Minibinder variants against a PadR-like transcriptional regulator

The target was a transcriptional regulator of the PadR-like family from Bacillota, or possibly one domain of it.

Target sequence: MKSPQLLKGVIEGAILKIISQKSTYGYEIYQILMQYGFKDFSEGSLYPLLVRLETKQYIRSEKKESPLGPDRKYYYLTSFGEEQLESFTGSWQNLVSSMDALWGGIDDECL

Starting binder sequence: EPYYYSEDMTLEDLSRGAEDMVADYAGEAKKDPELAERFRELARRYFPPEIARRAIRRFERRL

In silico complex, binder last:
């Protein structure tokens, strides 16, 4: 189960991770999130969140002209965004380690 | 149910995000007519009514 509060705490890190792999755009980011099972997260939340991440300077964007419609934004991690992703990665690994130790260690004492 | 960030987002964030969503979905909808109807549903569901109406109007112009 993914509560809104739990998802809110990790979704920025997931988005930064996706962008770190290649330059990409909002529709593709959403498809990748769905592929990895972030089903409680919507497009309506994604696009405003990308605006916020750009305001925080974690990402930057480039509009590319399209002959068929308005420019589409492609996103890139900034160097500050790379630092934030590294920090998130460490924090996430520490949390997972702590949770695994609690769940397993308390029940498996003496074994 | 999709998660909403609307409680914590400014109208500016929502408005700018809706414009970016229009751009992405208009490009994709040219290849997939069913996506156009899904965009209209998503816009009405996830954005305040004024922002949604504006987004849908801009989306329709690009189809």
């Amino acid at each position: 189960m993914k509560s809104p509060q739990l998802l809110k705490g990790v979704i920025e890190g997931a988005i930064l991770k996706i962008i770190s792999q290649k330059s990409t755009y909002g529709y593709e980011i959403y498809q990748i999130l769905m592929q990895y099972g972030f089903k409680d997260f919507s497009e309506g939340s994604l696009y405003p969140l990308l605006v916020r991440l750009e305001t925080k300077q974690y990402i930057r964007s480039e509009k590319k002209e399209s002959p068929l419609g308005p420019d589409r934004k492609y996103y890139y991690l900034t160097s500050f965004g790379e630092e934030q992703l590294e920090s998130f990665t460490g924090s996430w690994q520490n949390l997972v380690s702590s949770m695994d130790a609690l769940w397993g260690g308390i029940d498996d004492e003496c074994l | 149910e999709p998660y909403y960030y609307s409680e914590d987002m400014t109208l500016e964030d929502l408005s700018r995000g809706a414009e970016d969503m229009v751009a992405d979905y208009a490009g994709e909808a040219k290849k997939d007519p069913e996506l156009a109807e899904r965009f209209r549903e998503l816009a009405r569901r996830y954005f305040p009514p004024e922002i949604a109406r504006r987004a849908i109007r801009r989306f329709e112009r690009r189809l």

All structures and outcomes described here were predicted, and none was measured.

(1) The first design changed the binder's D to E at position 24, in helix 1, and was predicted to bind far worse. Aspartate had hydrogen-bonded to the backbone of target G26 and Y27 and formed a salt bridge with target R72. Glutamate kept these links, but lost a hydrogen bond to target Y47 and packed against target Y25 in place of Y27. Binder D20 and M21 also lost packing contacts, suggesting that the extra methylene disturbed a close fit. The starting design remained the current lead.

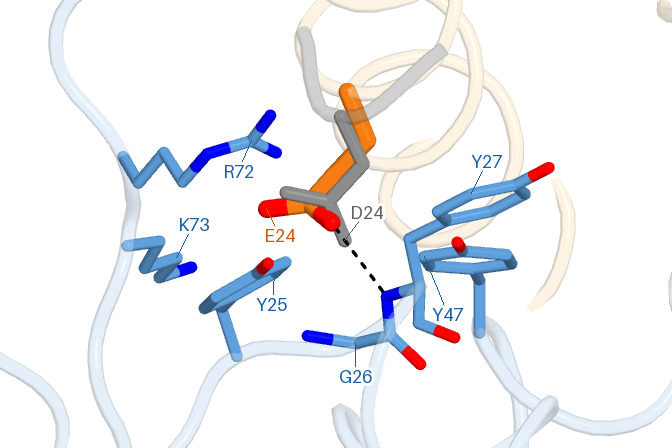
D to E at position 24 near target Y25, G26, Y27, Y47 and R72, with the old side chain gray, the new one orange and target residues blue. Here and below, any dashes link polar atoms that lie close in one sampled model; the text goes by what most predictions agree on, which may be fewer bonds.

(2) Changing P to D at position 2, in the binder's N-terminal loop, left predicted binding about the same. Proline had only grazed target D40, F41 and S42, and aspartate made no lasting contact, so there was probably little to lose. The mutation was not kept.

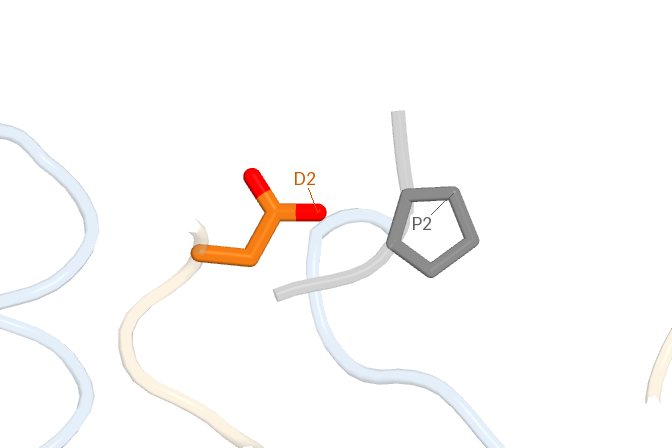
P to D at position 2, with the old binder overlaid on the new pose and no target residue near enough to draw.

(3) This design paired M to R at position 21 with F to Y at position 47, and came out level with the current lead. In helix 1, arginine replaced methionine's packing against target E43 with a salt bridge and still touched target Y47. The new tyrosine, in a binder loop, kept the packing against target G44 and P48 and added a hydrogen bond to the G44 backbone. These polar contacts may only have repaid the cost of shedding water. Neither mutation was retained.

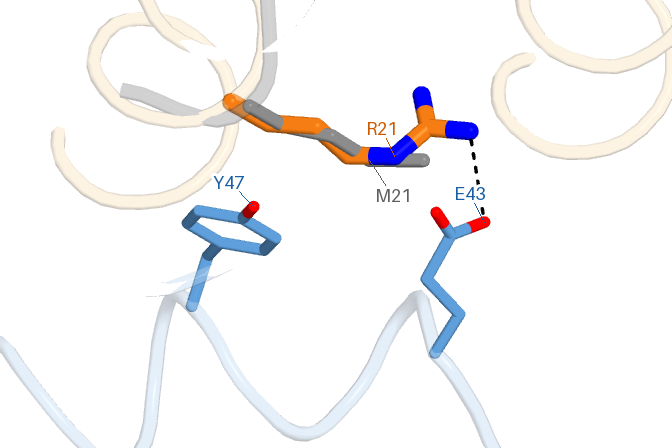
M to R at position 21, beside target E43 and Y47.

(4) The mutation of M to F at position 9, in the loop before helix 1, was predicted to boost binding. Methionine had rested against target P48 and L49, and phenylalanine extended that contact to S45 and R52. The broad, rigid ring probably covered this helical surface more fully, outweighing the packing that binder M21 and Y25 lost against target E43. This design became the current lead.

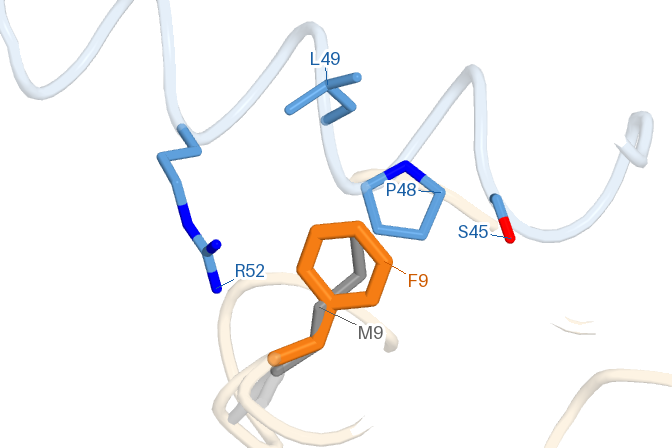
M to F at position 9, with target S45, P48, L49 and R52.

(5) The calculation favored G to N at position 27, in helix 1. Glycine had scarcely reached target P70 and R72. Asparagine hydrogen-bonded to target S66 and the backbone of G69 and P70, and packed against G69 and R72. Binder K30 also met target L68, although binder Y25 left target Y47. An amide can both donate and accept hydrogen bonds, which plausibly suited the polar groups of this target loop. N27 joined F9 in the current lead.

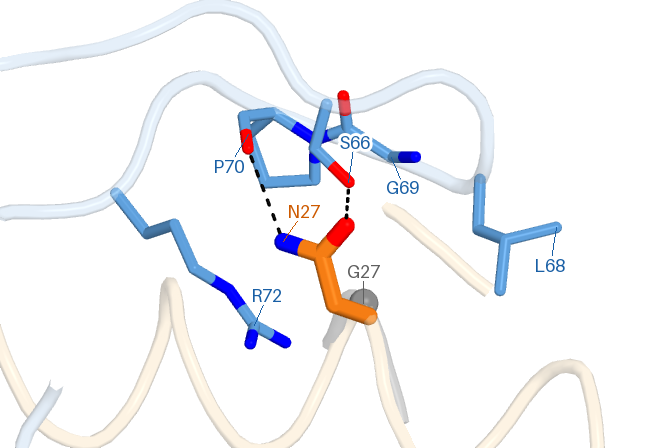
G to N at position 27, with target S66, L68, G69, P70 and R72.

(6) Together, D to I at position 8 and R to E at position 16 made no appreciable difference to the prediction. In the binder's loop, isoleucine gave up a salt bridge with target K8 but kept the backbone hydrogen bond to target R52. In helix 1, glutamate turned a like-charge approach to target K73 into a salt bridge, yet lay near the negative target E54. Gains and losses may have cancelled, and both mutations were dropped.

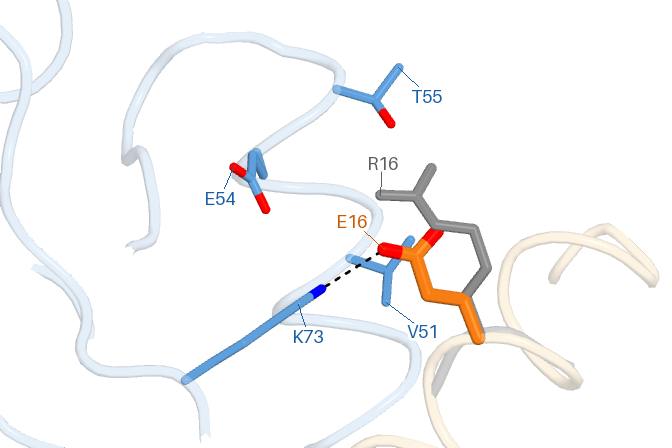
R to E at position 16, among target V51, E54, T55 and K73.

(7) With F to H at position 47, the design was predicted to bind about as well as the current lead. This loop phenylalanine had only brushed target G44 and P48, and histidine held no consistent contact. The position appeared peripheral, and F47 stayed.

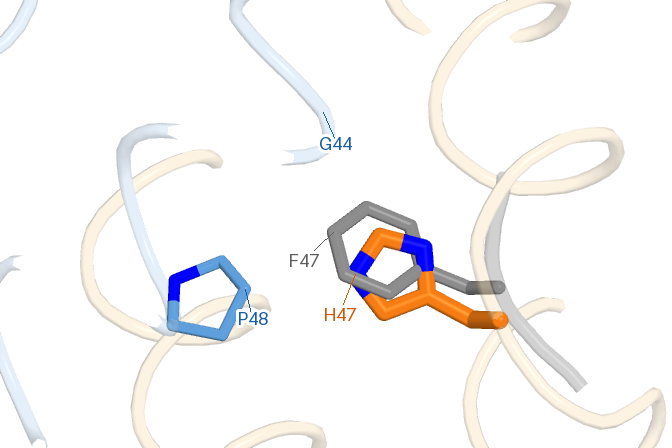
F to H at position 47, shown with target G44 and P48.

(8) Exchanging R to I at position 16 was neither favored nor disfavored by the calculation. Isoleucine packed against target V51, as arginine had, and removed the positive charge near target K73. That repulsion evidently cost little, and every side chain tried here could reach V51. The current lead was unchanged.

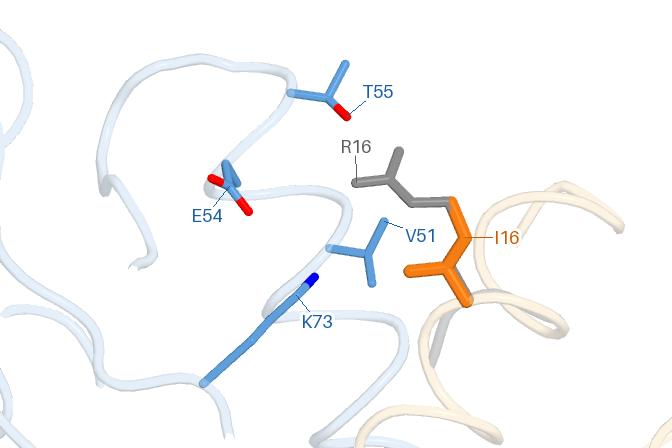
R to I at position 16, with target V51, E54, T55 and K73.

(9) A design combining D to E at position 13 and R to L at position 62 came out ahead in the prediction. In helix 1, glutamate preserved the salt bridge with target R52, and its longer chain added packing against V51 and R52. In helix 3, leucine lay against target P70, as arginine had. Binder K31 meanwhile came near the like charge of target R72. The added packing offered a plausible explanation, but this design could not separate the mutations. Both passed into the current lead.

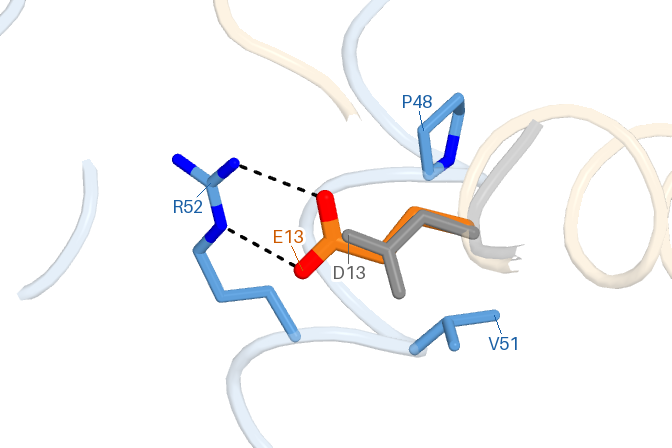
D to E at position 13, beside target P48, V51 and R52.

(10) The helix 1 mutations M to N at position 21 and K to Y at position 30 were jointly predicted to diminish binding. The new residues kept the old packing partners, target Y47 and L68 respectively. Elsewhere, binder K31 lost touch with target L68 and R72, and binder Y46 shifted from target S42 to S45. The contacts gave no clear cause and singled out neither mutation. The pair was discarded.

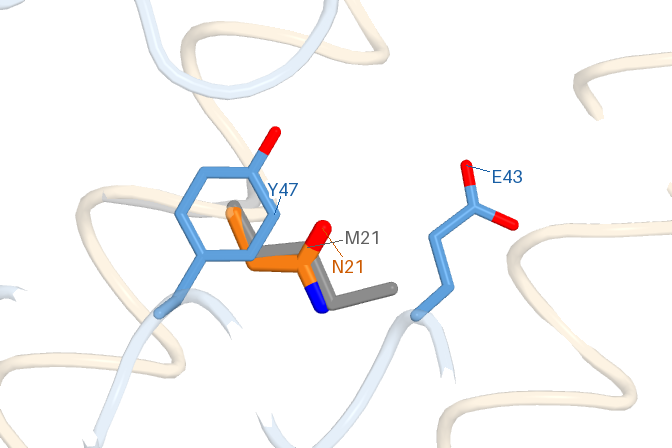
M to N at position 21, with target E43 and Y47.

(11) Predicted binding held steady after S to N at position 6, in the N-terminal loop. Serine had made no persistent contact, and asparagine only skimmed target K8, presumably too lightly to matter. The current lead kept its serine.

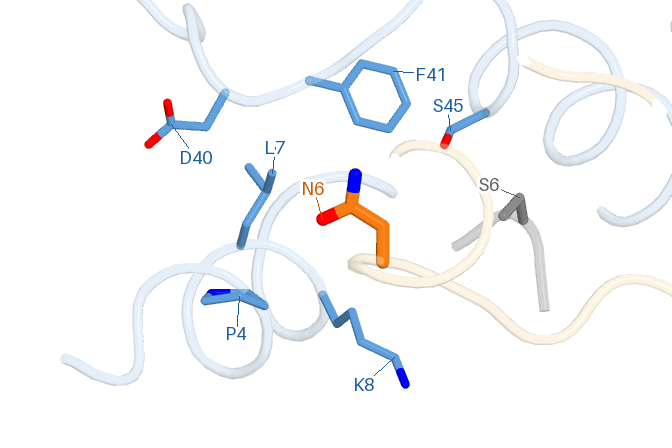
S to N at position 6, with the old binder overlaid on the new pose and target P4, L7, K8, D40, F41 and S45 drawn.

(12) The mutation of R to A at position 38, in helix 2, was disfavored by the calculation. Arginine had formed a salt bridge with target E43, whereas the short, uncharged alanine had no stable contact with the target. The ion pair therefore seemed useful, and R38 was retained.

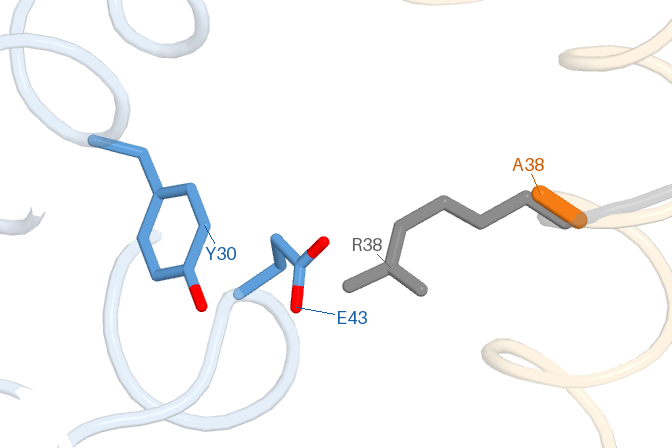
R to A at position 38, with target Y30 and E43.

(13) Changing E to D at position 28, in helix 1, gave a design predicted to bind worse. The salt bridge with target R72 survived, but packing against target Y27 did not. Binder N27 also lost its hydrogen bonds to target S66 and G69, and binder A23 no longer lay against R72. The shorter acid may have held its partner only at its neighbors' expense. It was not carried forward.

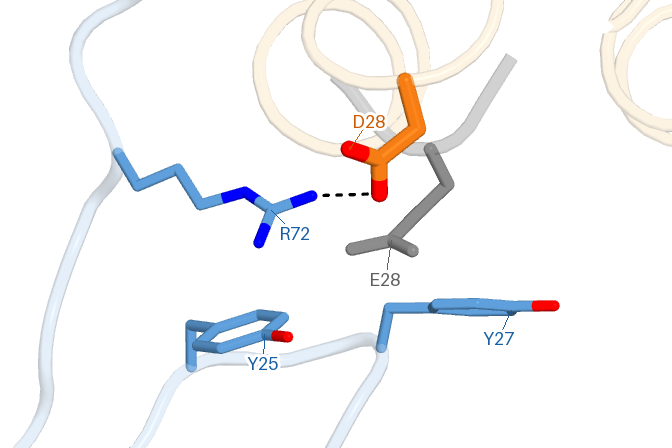
E to D at position 28, near target Y25, Y27 and R72.

(14) The design with D to W at position 24 and F to H at position 47 came out far behind in the prediction. Tryptophan packed against target Y25, Y27 and R72 but made none of aspartate's hydrogen bonds or its salt bridge, and binder N27 lost part of its hold on the target loop. Histidine lost contact with target P48. Since that mutation alone had been neutral in design 7, the bulky, uncharged tryptophan was the likelier cause. Neither was kept.

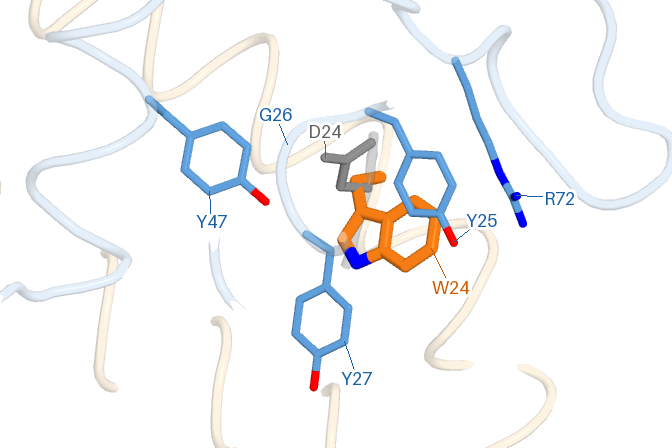
D to W at position 24, among target Y25, G26, Y27, Y47 and R72.

(15) Y to R at position 46, in helix 2, left the prediction essentially unchanged. Tyrosine had lain against target S42 and G44. Arginine touched only G44, which binder F47 now reached as well. This patch apparently did not require a ring at position 46, and the current lead stood.

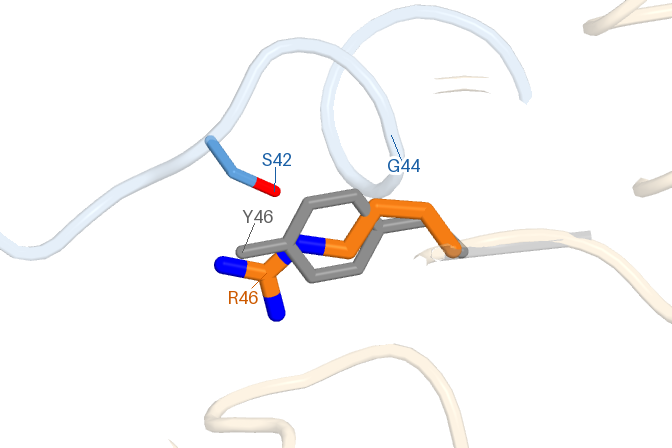
Y to R at position 46, beside target S42 and G44.

(16) The calculation strongly disfavored E to P at position 13. Glutamate had packed against target V51 and R52 and paired with the charge of R52. The proline variant could not be placed reliably on the target, so its contacts were unknown. Proline lacks both the charge and a backbone amide hydrogen, and may also have distorted helix 1. E13 stayed.

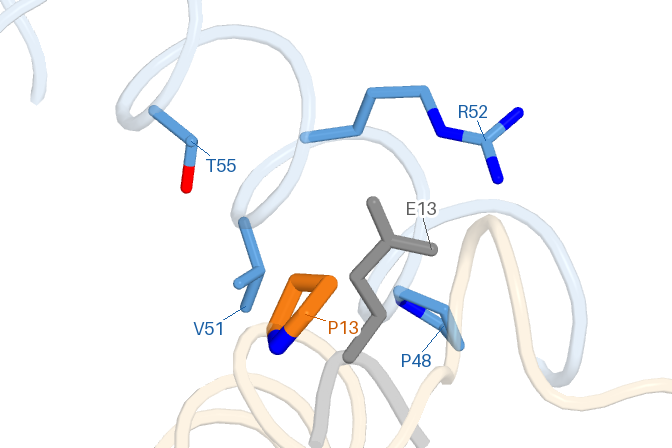
E to P at position 13, with the variant overlaid on the earlier design's pose near target P48, V51, R52 and T55.

(17) Combining E to D at position 13 with E to D at position 28 was predicted to diminish binding greatly. The aspartates kept their salt bridges, to target R52 and R72 respectively, but position 13 lost its packing against target V51 and R52, and position 28 against target Y27. New backbone hydrogen bonds elsewhere did not compensate. The setback exceeded that of design 13, which changed position 28 alone, suggesting that length mattered at position 13 too. Both glutamates remained in the current lead.

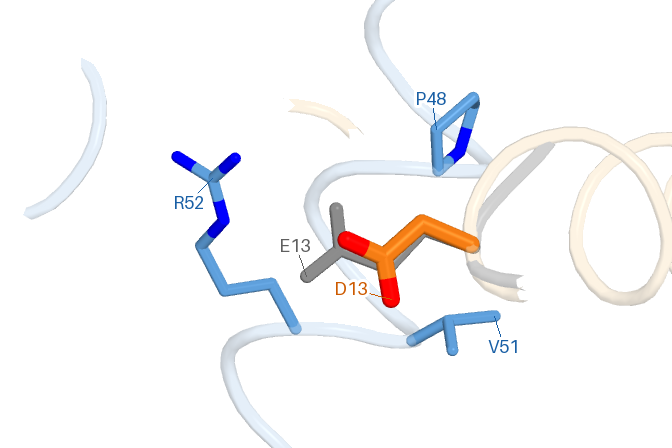
E to D at position 13, with target P48, V51 and R52.

(18) With D to Q at position 24, the design was predicted to bind much worse. Glutamine packed against target Y25 and Y47 but lost the salt bridge with target R72 and the hydrogen bonds to G26, Y27 and Y47. A new salt bridge between binder R16 and target E54 did not offset this. Taken with glutamate and tryptophan, the result implied a need for both aspartate's charge and its short reach. D24 was kept.

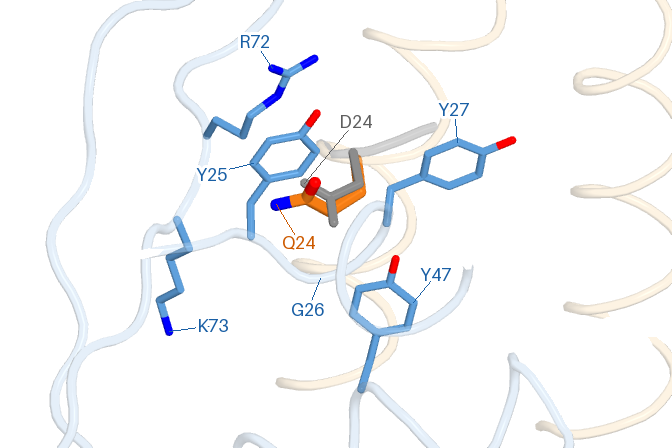
D to Q at position 24, with target Y25, G26, Y27, Y47 and R72.

The best design overall was design 9, which was predicted to bind far better than the start and had a confidently modelled interface. It carried M to F at position 9, D to E at position 13, G to N at position 27 and R to L at position 62.

Final binder sequence: EPYYYSEDFTLEELSRGAEDMVADYANEAKKDPELAERFRELARRYFPPEIARRAIRRFERLL

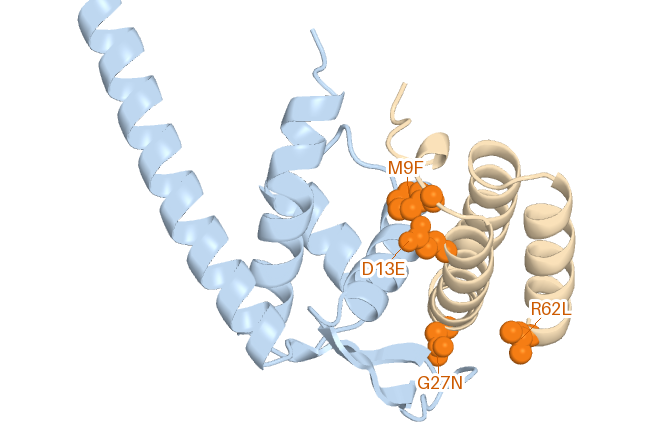
The whole final complex, with the target pale blue, the binder pale orange and the side chains that differ from the start as orange spheres.

The predictions favored a binder anchored by aspartate at position 24, where a short acid could engage the backbone of target G26 and Y27 together with target Y47 and R72. At binder positions 13 and 28 they favored the longer glutamate, which added packing to the salt bridges with target R52 and R72. They also favored an aromatic ring at position 9 against target P48 and L49, asparagine at position 27 for the target loop from S66 to R72, and arginine at position 38 opposite target E43. Leucine at position 62 was never assessed alone, and the mutations tried at positions 2, 6, 8, 16, 46 and 47 appeared to matter little. The calculation disfavored longer or uncharged side chains at position 24, shortened acids at 13 and 28, proline at 13, alanine at 38, and asparagine at 21 combined with tyrosine at 30. In these models, a matching charge served best on a side chain whose length also fitted the site.